# Pairing a minibinder with the strands of a NosD beta helix

A site built from short strands and loops poses a double chemical problem. Its exposed backbone groups need hydrogen-bond partners to replace water, and the side chains between them need surfaces of matching shape. Here the site belongs to the periplasmic copper-binding protein NosD beta helix domain-containing protein from Altarchaeum.

Target sequence, possibly a single domain of the protein: MTGDLSNCPGHGIIFGSNNIVLDCQGHTIEGDGSGYSNGIYLNSRQNNTIKNCIIRNFDYGIFLDHSSNNFLTNNTANSNRYGIYLYSSSTNFLTNNPANSNR

Starting minibinder, 79 residues: QRRGLLLTFLVPPEGGESRQQLILPRPDDPAERAALAREVAAQLRESAEEQGIENYTVNVYDEEDDGEPVFLVEVVIRR

All structures and outcomes here come from computation, with nothing measured in a laboratory.

At the start, binder strand 1 and the loop after it pair with the backbone of target D23, V21 and N19. Strand 2 pairs with target I14, G16 and S17, while helix 1 covers target M1. Each variant is made from the best design so far, called the parent, and is compared with it.

## Helix 1 and the neighboring end of strand 2

In the E39L variant, predicted binding is about as strong as in the parent. The glutamate on helix 1 lies against target M1 and T2 and hydrogen-bonds to the T2 backbone. Leucine keeps only the M1 contact, and binder L5 and L36 lose theirs with M1. These interactions appear dispensable, and the parent stays unchanged.

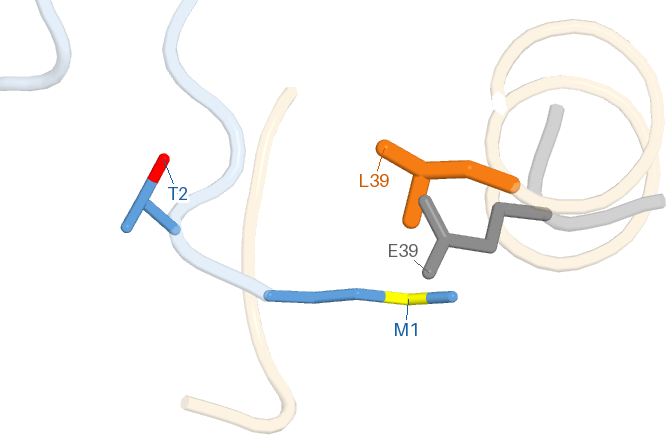
E39L beside target M1 and T2, with the old side chain gray, the new one orange and target residues blue. The close-ups each come from a single predicted structure, whose polar contacts are dashed; only those that persist from model to model count as bonds in the text.

With L24M, the binder is predicted to hold the target far less firmly. L24 on strand 2 rests against target I13, whereas the methionine variant has no reliable bound arrangement. Both residues are hydrophobic, so leucine's branched shape may be what matters. L24 stays.

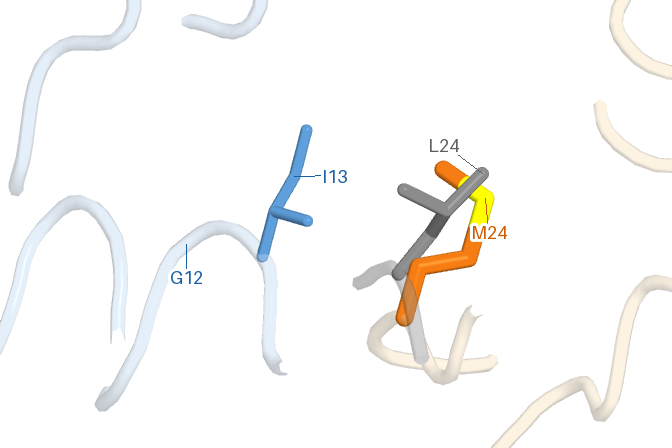
L24M with target G12 and I13.

## Strand 1, its flanking loops and strand 2

The F9L variant is expected to bind about as tightly as the parent. F9 on strand 1 only grazes target N19, and leucine makes no lasting target contact. The ring seems to contribute little, and the mutation is not carried forward.

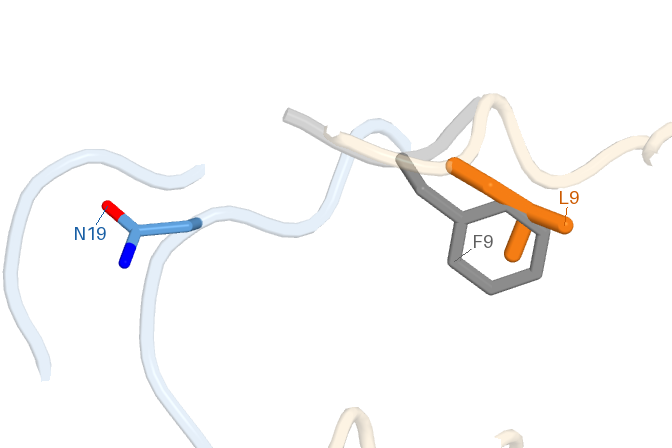
F9L near target N19.

Bearing L10V, the binder has essentially unchanged predicted affinity. Valine in this loop still touches target N19 but loses leucine's backbone hydrogen bond to it, and binder Q21 loses its backbone pairing with target S17. The interface apparently tolerates some loosening here. The parent keeps L10.

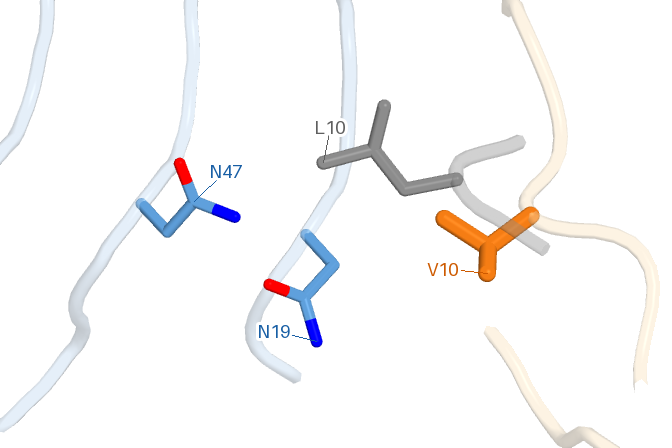
L10V with target N19 and N47.

What L6S+L22V produces is tighter predicted binding, and this variant becomes the parent. On strand 1, serine preserves the backbone bond to target D23 and leans on D23 instead of Q25. On strand 2, valine keeps the contact with target I20 but no longer reaches F15. Binder L10 takes over from T8 in packing against target V21, and binder E39 loses its hydrogen bond to target T2. This comparison alone cannot credit either mutation.

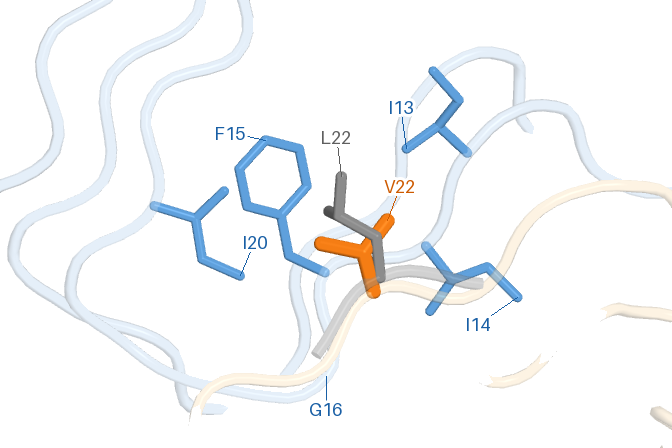
L22V among target I13, I14, F15, G16 and I20.

Q21L falls far short of the new parent in predicted binding. Q21 on strand 2 uses its backbone to pair with target G16 and S17, and with leucine the binder cannot be placed with confidence. A polar side chain may suit the edge of this target loop better, although backbone contacts alone do not show why.

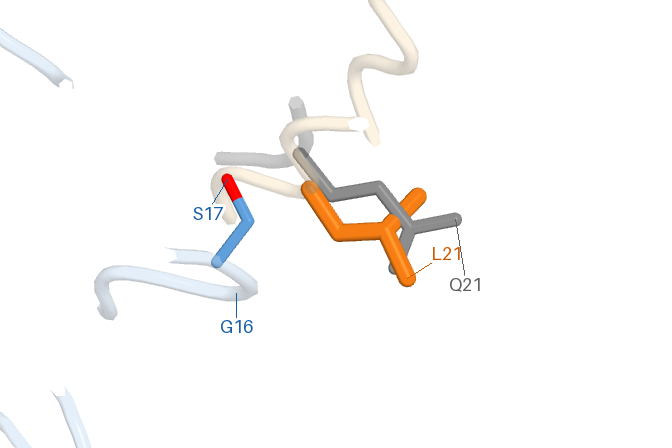
Q21L, laid onto the parent's pose, beside target G16 and S17.

In the Q20E variant, modelled binding is far weaker. In this parent, Q20 on strand 2 only brushes target S17, N18, N19 and I20, yet glutamate leaves no dependable complex. Such light contacts do not explain so large a loss. Q20 is retained.

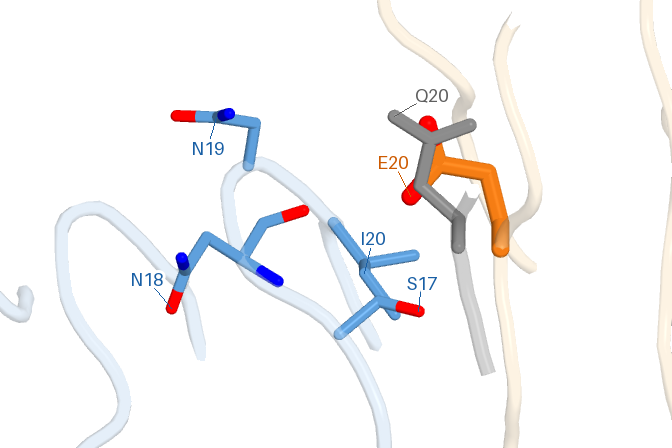
Q20E with target S17, N18, N19 and I20.

With R3L, the binder is predicted to hold the target more firmly, and the mutation joins the parent. R3, in the loop before strand 1, hydrogen-bonds through its backbone to target H27, while leucine merely skims target Q25. The contacts offer no reason for the gain, though removing a flexible, charged side chain might alter how the loop settles.

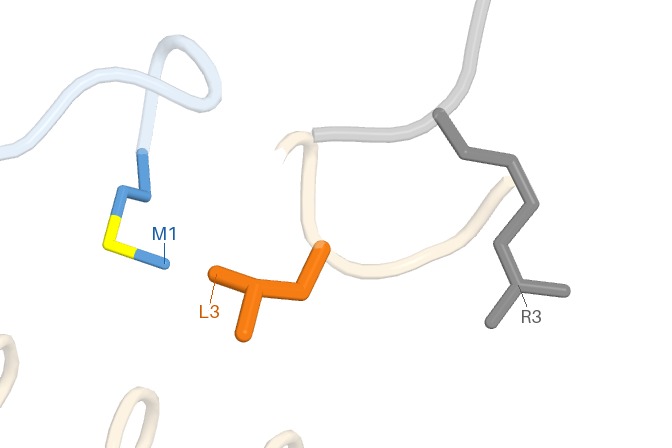
R3L near target M1, with the old binder laid onto the new pose.

The T8G+V22F variant is expected to bind far less tightly and is set aside. In the parent, T8 pairs with the backbone of target V21 and V22 meets target I20; the variant has no convincing placement. Glycine could loosen strand 1, or phenylalanine could crowd the space beside strand 2, but their effects cannot be separated.

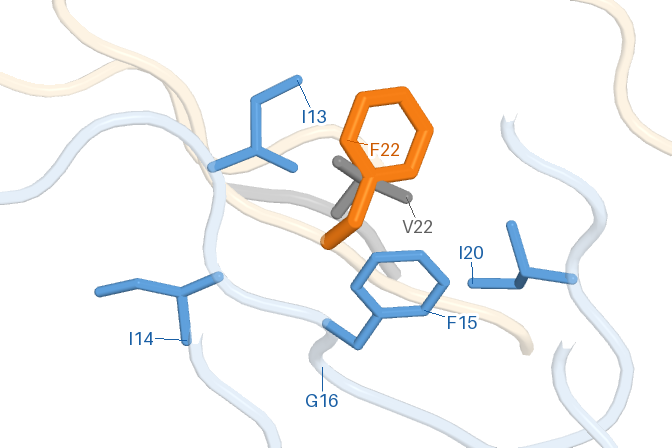
V22F, laid onto the parent's pose, among target I13, I14, F15, G16 and I20.

Bearing G4A, the binder binds far less strongly in the prediction. The backbone of loop residue G4 hydrogen-bonds to target Q25, and with alanine the binding geometry becomes uncertain. Glycine fits tight spaces and adopts backbone angles that other residues resist, and either property could be needed here. G4 stays.

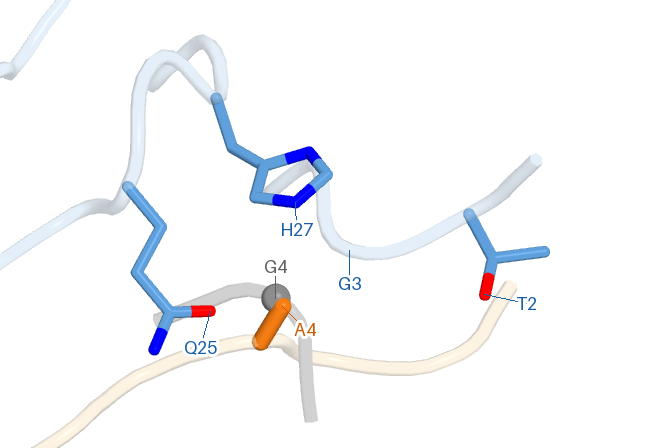
G4A with target T2, G3, Q25 and H27.

L10E produces weaker predicted binding and is dropped. Glutamate still touches target N19 and hydrogen-bonds to it, but leucine's backbone pairing with N19 and its contact with target V21 are gone. Since valine gave up the same pairing at no apparent cost, the likelier problem is a charge beside the nonpolar V21.

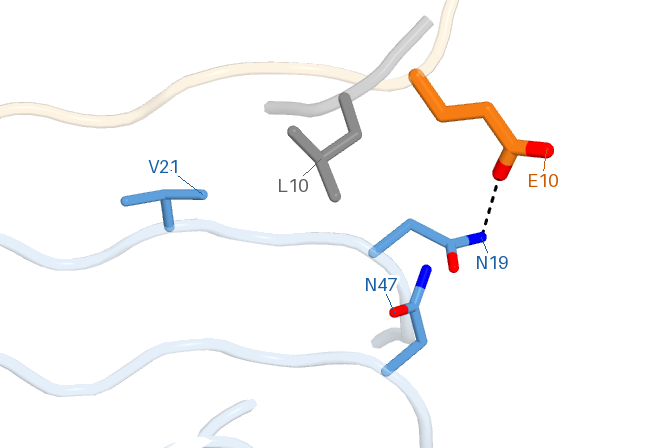
L10E beside target N19, V21 and N47.

T8L underperforms the parent in computed binding. Leucine keeps the backbone bond to target V21 and adds packing against it, but binder G4 loses its hydrogen bond to target Q25. Threonine's beta-branched side chain favors strand geometry, which may be worth more than the added contact. T8 remains.

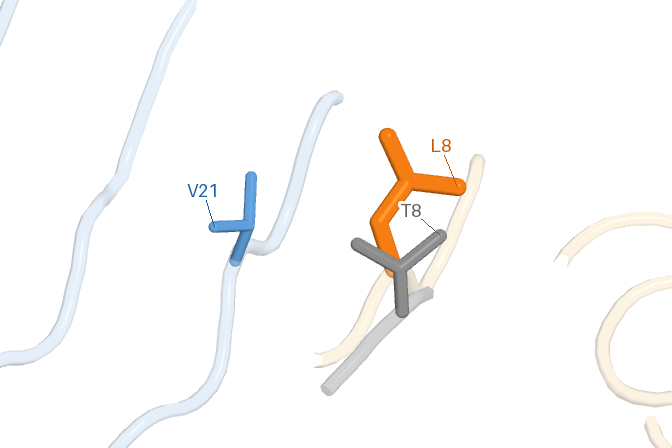
T8L against target V21.

## The hydrophobic strand surface and the loops around it

In the V22L variant, predicted binding is far stronger, making it the new parent. The longer side chain on strand 2 reaches target F15 as well as I20, plausibly filling space that valine leaves empty. Binder T8 and Q20 gain packing against target V21 and I20, respectively. Meanwhile, binder L5 parts from target L5, and binder L10 loses both its backbone bond to target N19 and its contact with V21.

This mutation restores the starting residue while keeping S6 and L3. It suggests that L6S+L22V succeeded because of the serine and in spite of the valine, showing how a favorable pair can conceal a costly member.

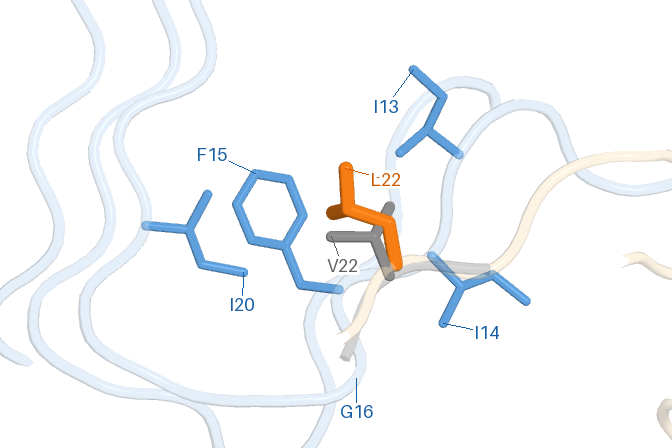
V22L among target I13, I14, F15, G16 and I20.

With Q21F, the modelled grip on the target is far less firm, so Q21 stays. Phenylalanine keeps the contacts with target G16 and a hydrogen bond from its backbone to S17, but the backbone-to-backbone pairing with S17 disappears. A new bond from binder Q20 to the backbone of target N18 does not compensate. As with leucine, a hydrophobic side chain seems poorly suited here.

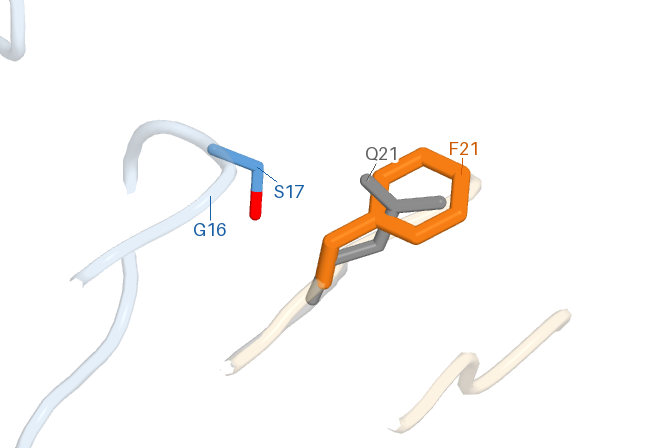
Q21F beside target G16 and S17.

The L7Y variant is predicted to bind far less tightly than the parent. L7 on strand 1 now rests against target L22, and tyrosine yields no trustworthy bound structure. Its larger, hydroxyl-bearing ring probably fits badly on this aliphatic surface. L7 is kept.

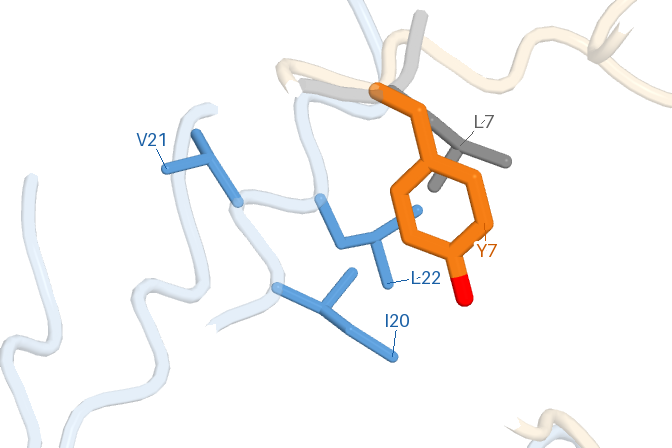
L7Y, laid onto the parent's pose, with target I20, V21 and L22.

Bearing L24M, the current parent also loses much of its predicted affinity. Leucine's contact with target I13 again gives way to an uncertain placement, and the mutation is rejected. The same result in two backgrounds strengthens the inference that this position selects for shape.

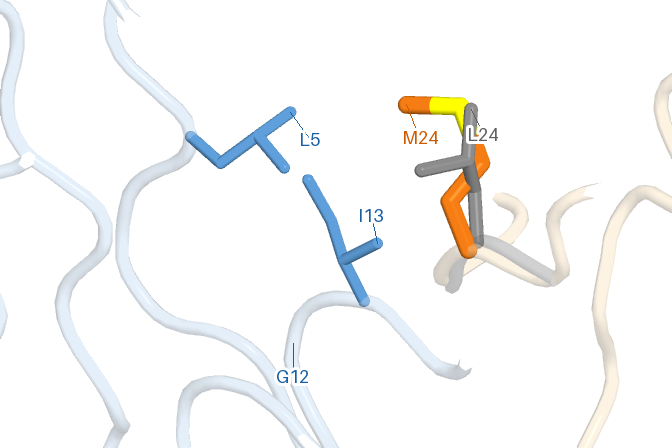
L24M with target L5, G12 and I13.

What Q21K produces is weaker computed binding, and it is not kept. Like phenylalanine, lysine preserves glutamine's contacts except for the backbone pairing with target S17. That bond is unlikely to be the whole explanation, because L10V lost it without penalty. The smaller cost of lysine, compared with leucine or phenylalanine, fits a preference for polar side chains.

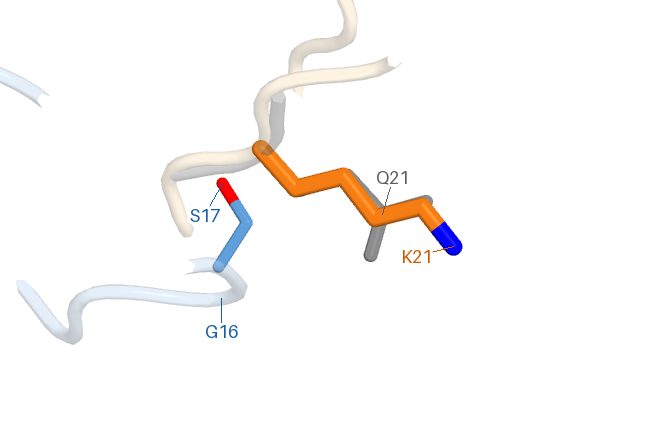
Q21K beside target G16 and S17.

T8P+P25V ranks far below the parent in predicted binding and is discarded. T8 pairs with and lies against target V21, while P25 on strand 2 nestles among target L5, C8 and G12. The variant has no well-defined position on the target. Proline at position 8 lacks the amide hydrogen used in strand pairing, and valine at 25 removes a compact ring, so either or both could be responsible.

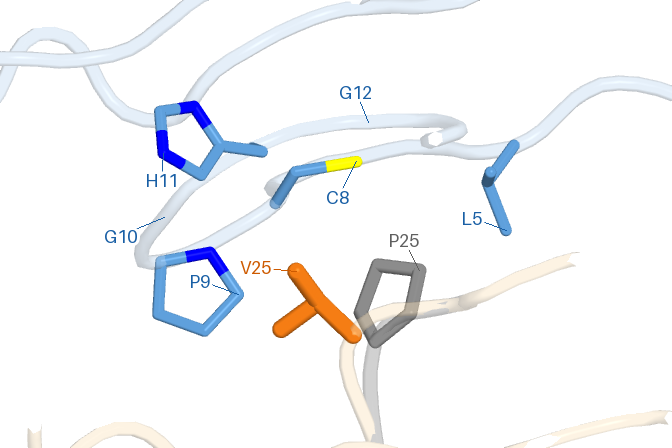
P25V, laid onto the parent's pose, with target L5, C8, P9, G10, H11 and G12.

In the Q20D variant, predicted binding is stronger, and the mutation is carried forward. Aspartate stays against target I20 but gives up glutamine's hydrogen bond to the backbone of target N19. Binder L22 loses its contact with I20, while E68 on binder strand 4 gains contacts with target P9 and G10. Glutamate has the same charge and fared far worse, albeit in an earlier parent, so the benefit may come from a shorter side chain that lets the binder settle differently.

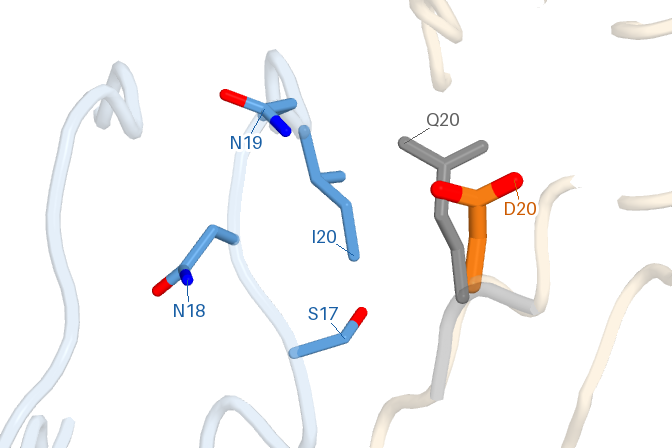
Q20D with target S17, N18, N19 and I20.

## The whole interface

The best design is R3L+L6S+Q20D relative to the start. Its predicted binding is far better than that of the starting binder, and its interface is modelled with confidence.

Final sequence: QRLGLSLTFLVPPEGGESRDQLILPRPDDPAERAALAREVAAQLRESAEEQGIENYTVNVYDEEDDGEPVFLVEVVIRR

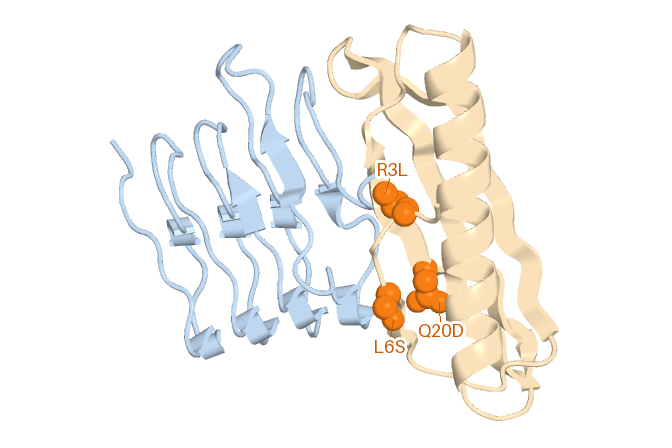
The final complex, with the target pale blue, the binder pale orange and side chains that differ from the start as orange spheres.

The predictions favor a binder that pairs backbone to backbone along two strands. Binder S6 and T8 meet target D23 and V21, while binder Q21 and I23 meet target G16, S17 and I14. Leucines supply much of the hydrophobic fit, with binder L7 against target L22, binder L22 against target F15 and binder L24 against target I13. Binder P25 sits in the adjoining target loop, although its contribution is not tested alone.

Around this core, the predictions favor leucine at binder position 3, glycine at 4, probably serine at 6, threonine at 8, a nonpolar residue at 10, aspartate at 20 and glutamine at 21. Positions 9 and 39 accept leucine with little predicted effect. The changes to avoid are alanine at 4, tyrosine at 7, leucine at 8, glutamate at 10 or 20, and lysine or a large hydrophobic residue at 21. Even conservative swaps, such as valine at 22 or methionine at 24, are predicted to be costly, which suggests that this surface needs hydrophobic side chains of a particular length and branching.